Substitutions in an antibody Fv against a four helix bundle protein

The target is a four helix bundle protein from Gemmatimonadota.

Target sequence: MGDFRKLVAWQEAKRLAVLSRDAISTLPRDEAFALGAQWRRAAYSVSLNIAEGATQSSPRQFRRYLEIAKGSLDELQGVLELAEALGYVSGTRLSELRLARTHCARLVTGLTRRIAALSGNASPRNASSGNR

Starting Fv, with VH and VL each numbered sequentially: VH: QVQLQESGPGLVKPSQTLSLTCSFSGFSLSTSVYVVGWIRQPSGKGLEWLAHIYSDDSKFYNPSLKSRLTISKDTSKNQVSLKITSVTAADTAVYFCAHNPEYHLIFEYWGQGTLVTVSS VL: DIQMTQSTSSLSASVGDRVTITCRASQSIDDQLNWYQQKPGKAVKLLIYKAKELQSGVPSRFSGSGSGTDYTLTISSLQQEDFATYFCQQDYELPLTFGQGTKLEIK

All structures and binding outcomes here are computed predictions, and none has been measured.

What does VH Y54Q do, given that this CDR-H2 tyrosine hydrogen bonds to target E12 and lies against target R15? The calculation disfavors it, so the starting design remains the current lead. The variant has no reliable pose, but glutamine probably cannot replace the flat ring beside the arginine.

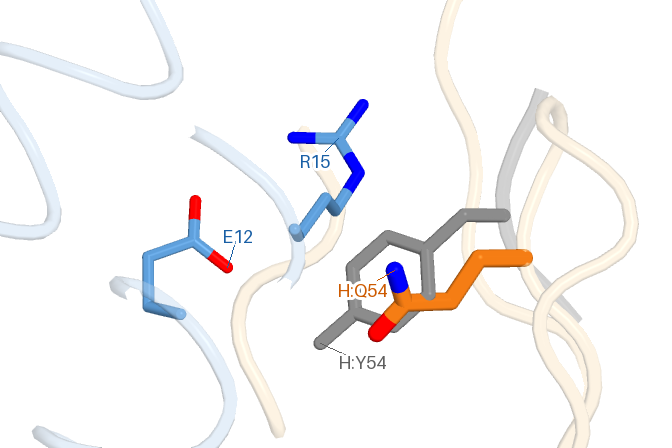
VH Y54Q near target E12 and R15, with the old side chain in gray, the new one in orange and target residues in blue. The close-ups each come from a single predicted structure, whose polar contacts are dashed; the text goes by what most predictions agree on, which may be fewer bonds.

In CDR-L3, VL Y92 shares a backbone hydrogen bond with target V8, and both touches and hydrogen bonds to target R114. How does VL Y92K fare? It is a far poorer predicted binder and is set aside. With no dependable pose to inspect, it is unclear why lysine fits this setting so badly.

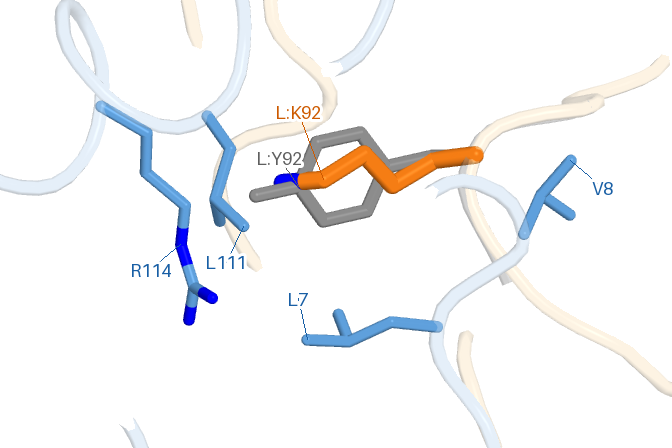
VL Y92K overlaid on the earlier design's pose, with target L7, V8, L111 and R114.

What about VH F60R, where a CDR-H2 phenylalanine rests against target Q11? This substitution is expected to help, and it enters the current lead. Arginine keeps the contact with target Q11 and adds a hydrogen bond to it. That polar pairing seems to outweigh having the positive charge of target K14 nearby.

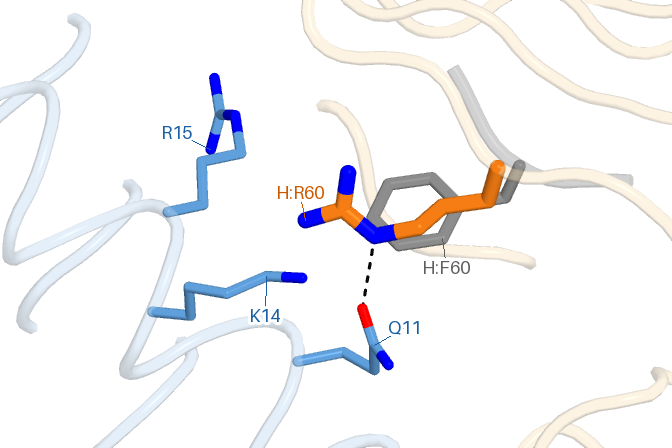
VH F60R with target Q11, K14 and R15.

VL L94 in CDR-L3 sits against target V8 and Q11, and its backbone hydrogen bonds to that of target K6. What follows from VL L94W? The calculation strongly disfavors it, and leucine stays. No convincing pose emerges. The bulky indole may crowd a place where the two backbones must come close.

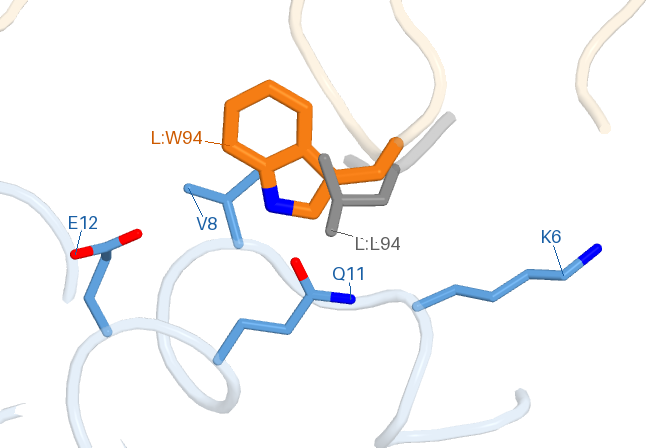
VL L94W with target K6, V8, Q11 and E12.

VH R60 now hydrogen bonds to target Q11, close to target K14. What if VH R60D reverses its charge? This is expected to hurt badly, so arginine is kept. The pose is uncertain, but aspartate may be too short to reach the glutamine as phenylalanine and arginine do, whatever its attraction to the lysine.

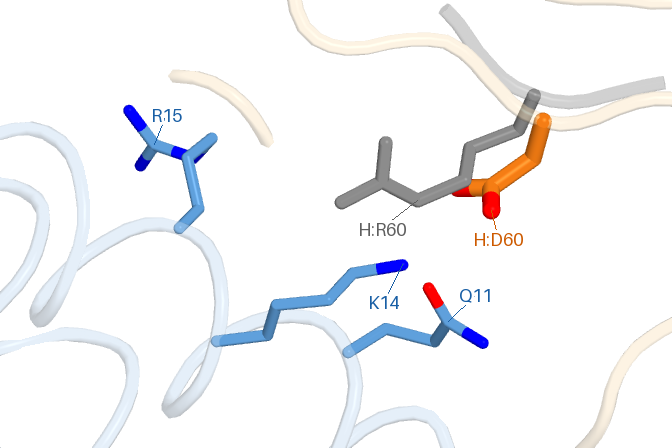
VH R60D with target Q11, K14 and R15.

How does VH Y54R compare, replacing the tyrosine that hydrogen bonds to target E12 and touches both it and target R15? It is a much poorer predicted binder, and the current lead stands. No pose is reliable. Arginine could pair with the glutamate but may be repelled by target R15, and like glutamine it gives up the aromatic ring.

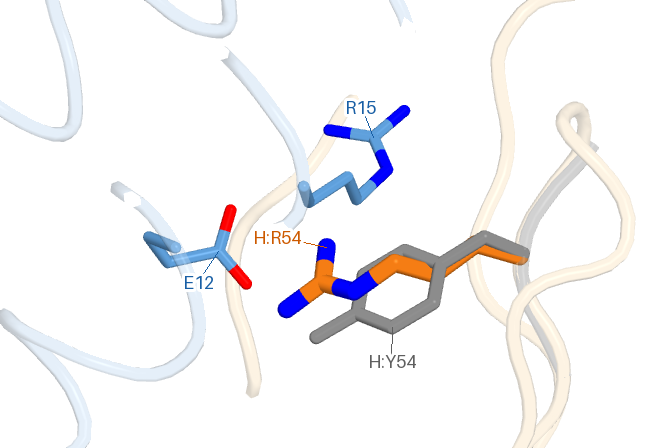
VH Y54R overlaid on the earlier design's pose, with target E12 and R15.

VL K52 in CDR-L2 has no lasting contact with the target. What should we expect of VL K52D? The calculation favors it, and it is carried forward. Aspartate finds no steady partner either, so contacts do not explain the gain. Swapping a positive charge for a negative one may suit this arginine-rich target at a distance.

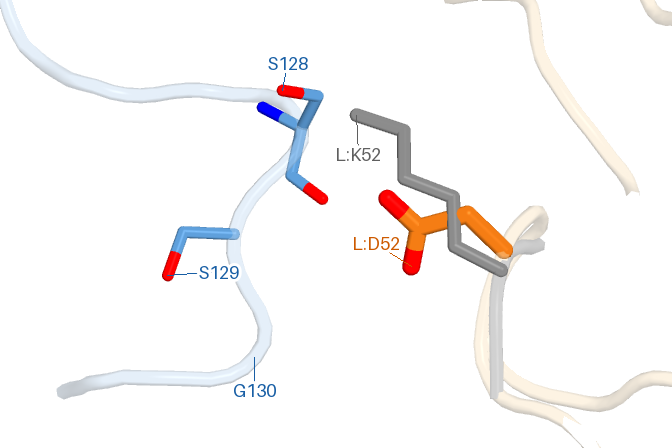
VL K52D with target S128, S129 and G130.

And VH S32G, at a CDR-H1 serine that also lacks a steady target contact? It is a poorer predicted binder and is dropped. Glycine stays out of contact, while VL D30 gains a hydrogen bond to the backbone of target L111. Neither explains the decline, which might reflect a looser loop.

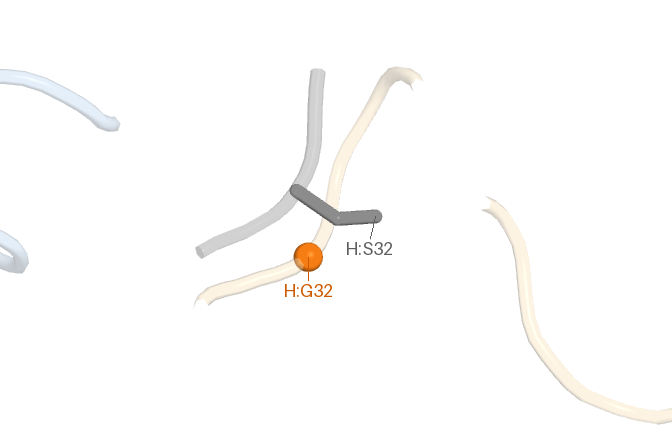
Close-up of VH S32G, with no target residue near enough to draw.

VH S55 in CDR-H2 hydrogen bonds to target E96. What comes of VH S55G? It is heavily disfavored by the calculation, so serine remains. The variant cannot be placed with confidence. Glycine removes the hydroxyl but also frees the backbone, so the cost may lie in the loop's shape rather than in that bond alone.

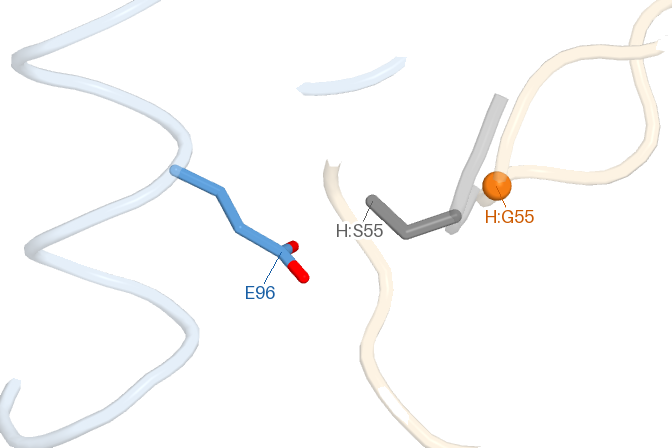
VH S55G with target E96.

In CDR-H3, VH Y103 lies against target R15, E96, L99 and A100. How is VH Y103R received? It is expected to hurt greatly and is not kept. No trustworthy pose results. A ring probably suits this mix of charged and nonpolar surface better than a flexible positive side chain placed beside target R15.

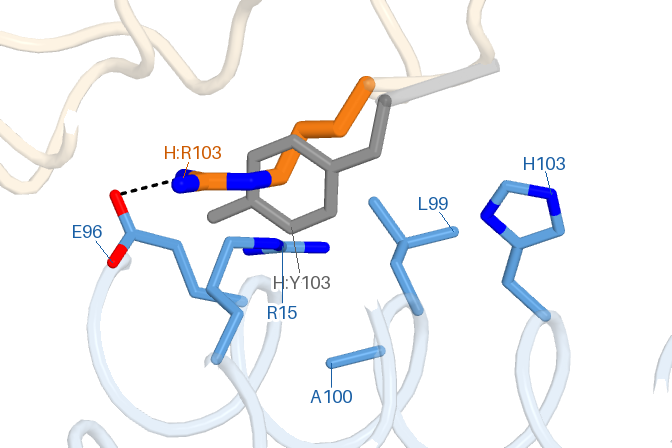
VH Y103R with target R15, E96, L99, A100 and H103.

Next door, VH E102 touches target L99. What does VH E102M bring? The variant is a far poorer predicted binder, and glutamate stays. Methionine touches the same leucine, so the contacts offer no explanation. Losing a negative charge near a basic target is one possible cause.

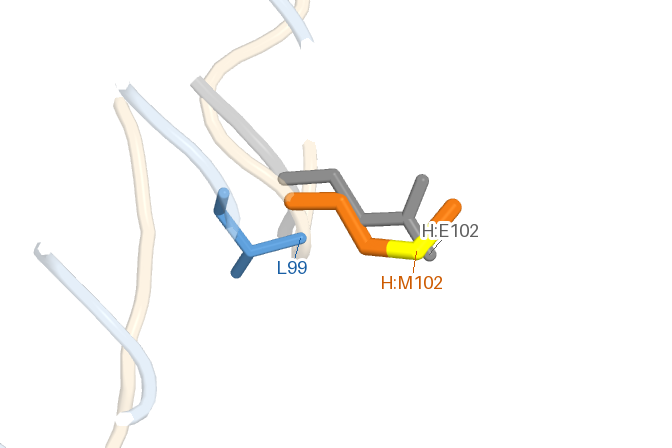
VH E102M with target L99.

What happens with VH I106E, at a CDR-H3 isoleucine that makes no consistent target contact? The calculation strongly favors it, and it joins the current lead. Glutamate forms a salt bridge with target R106, while VH H104 settles against that arginine and loses a hydrogen bond to target H103. The new charge pair is the likeliest source of the gain.

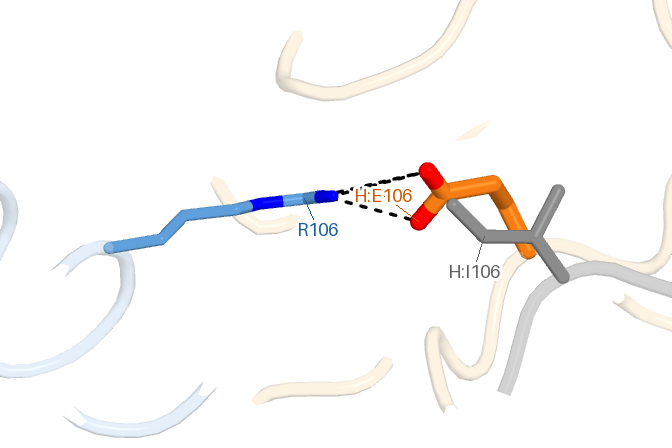
VH I106E with target R106.

In the current lead, VL Y92 touches target L7 and L111 and keeps its backbone bond to target V8. Where does VL Y92R land? Predicted binding is about unchanged, and tyrosine is retained. Arginine preserves only the backbone bond, and VH S55 loses its hydrogen bond to target E96. Neither a lost ring nor a positive charge therefore fully explains the lysine round, although that round used an earlier design.

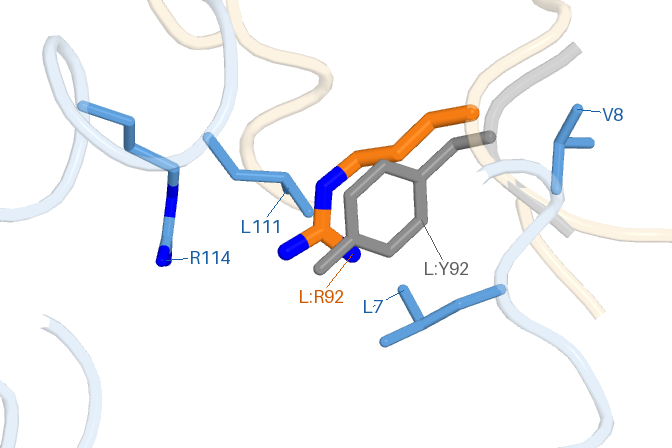
VL Y92R with target L7, V8, L111 and R114.

VL E93 in CDR-L3 lies along target K6 and L7. What is the effect of VL E93W? The calculation rates it about level, so the current lead is unchanged. Tryptophan keeps both contacts and reaches target G2, and VH Y103 gains a backbone hydrogen bond with target H103. This position seems to have room for bulk without rewarding it.

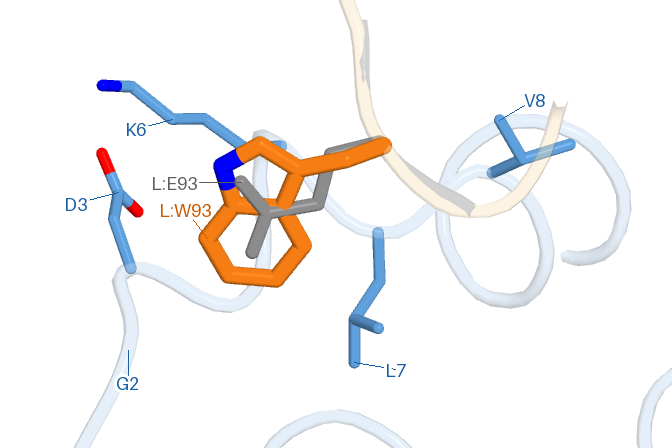
VL E93W with target G2, D3, K6, L7 and V8.

What, then, of VL E93D, at the same glutamate beside target K6 and L7? It is expected to hurt severely and is discarded. The pose is unreliable. Since tryptophan is tolerated and aspartate keeps the charge, the position probably needs enough side chain to lie along the target more than it needs an acid.

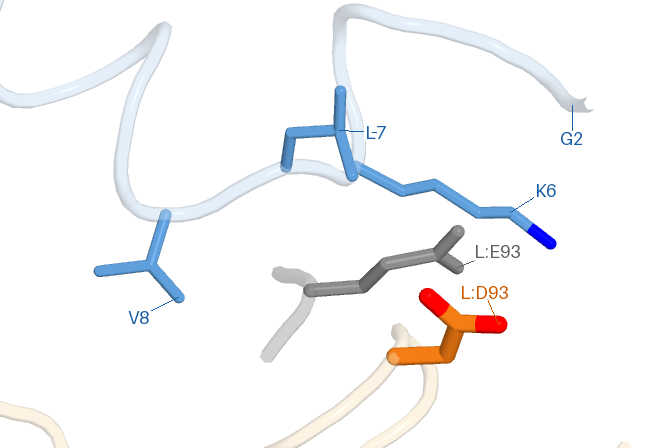
VL E93D with target G2, K6, L7 and V8.

VL D30 in CDR-L1 now rests on target R114 and forms a salt bridge with it. How does VL D30G turn out? It is a better predicted binder and becomes the current lead. Glycine only grazes target R114, but VL S28 gains hydrogen bonds to that arginine, including through the backbone. VH Y103 gains a backbone hydrogen bond with target H103, VH S55 loses its bond to target E96, and the charge of VL K50 is no longer close to target R106. Glycine may let the loop settle in a way that repays the lost salt bridge.

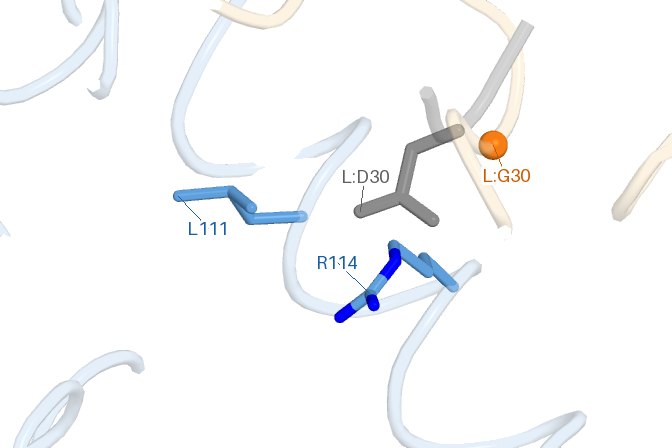
VL D30G with target L111 and R114.

VL K50 in CDR-L2 still touches target R106. What does VL K50W do? The calculation disfavors it, and lysine stays. Tryptophan spreads over target R106, L107 and G110, and VL D31 gains a salt bridge with target R114. However, VH E102 leaves target L99, VH H104 loses its hydrogen bond to target R106, and VL S28 loses its backbone bond with target R114. The large ring appears to gain local contact by disturbing the fit elsewhere.

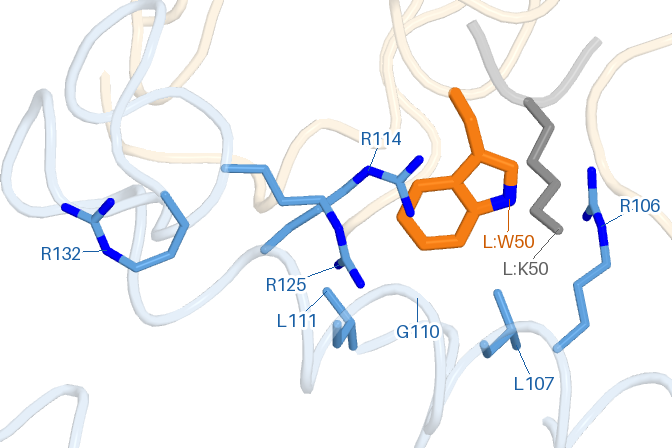
VL K50W with target residues including R106, L107, G110 and R114.

The best design overall carries VH F60R/I106E and VL D30G/K52D, and is a far better predicted binder than the start.

Its sequence is: VH: QVQLQESGPGLVKPSQTLSLTCSFSGFSLSTSVYVVGWIRQPSGKGLEWLAHIYSDDSKRYNPSLKSRLTISKDTSKNQVSLKITSVTAADTAVYFCAHNPEYHLEFEYWGQGTLVTVSS VL: DIQMTQSTSSLSASVGDRVTITCRASQSIGDQLNWYQQKPGKAVKLLIYKADELQSGVPSRFSGSGSGTDYTLTISSLQQEDFATYFCQQDYELPLTFGQGTKLEIK

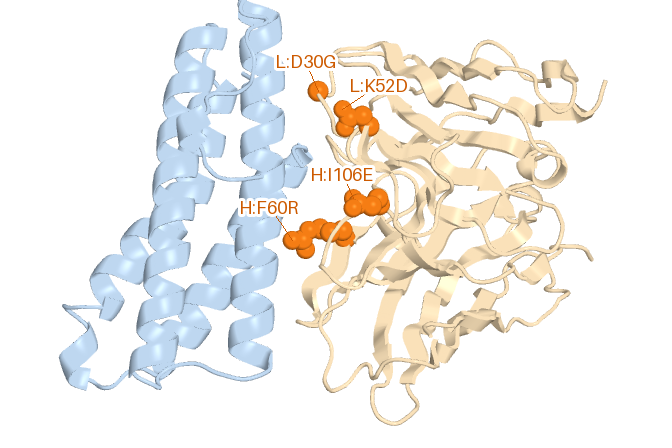
The whole final complex, with the target in pale blue, the binder in pale orange and side chains that differ from the start as orange spheres.

What does this target want from a binder? The predictions favor well-placed acids facing its arginines, above all glutamate at VH 106 against target R106. In the final model, VH D56 also pairs with target R15 and VL D31 with target R113, though neither was varied. Acids are preferred at VH 102 and VL 52 even without a salt bridge, yet glycine is favored over aspartate at VL 30, where nearby VL S28 takes up target R114.

The predictions also favor tyrosines at VH 54 and VH 103 around target R15, a long hydrogen bond donor at VH 60 for target Q11, and a CDR-L3 that pairs its backbone with target K6 and V8, with leucine at VL 94. They argue against arginine in place of those VH tyrosines, lysine at VL 92, short aspartate at VH 60 or VL 93, tryptophan at VL 50 or VL 94, and glycine at VH 32 or VH 55.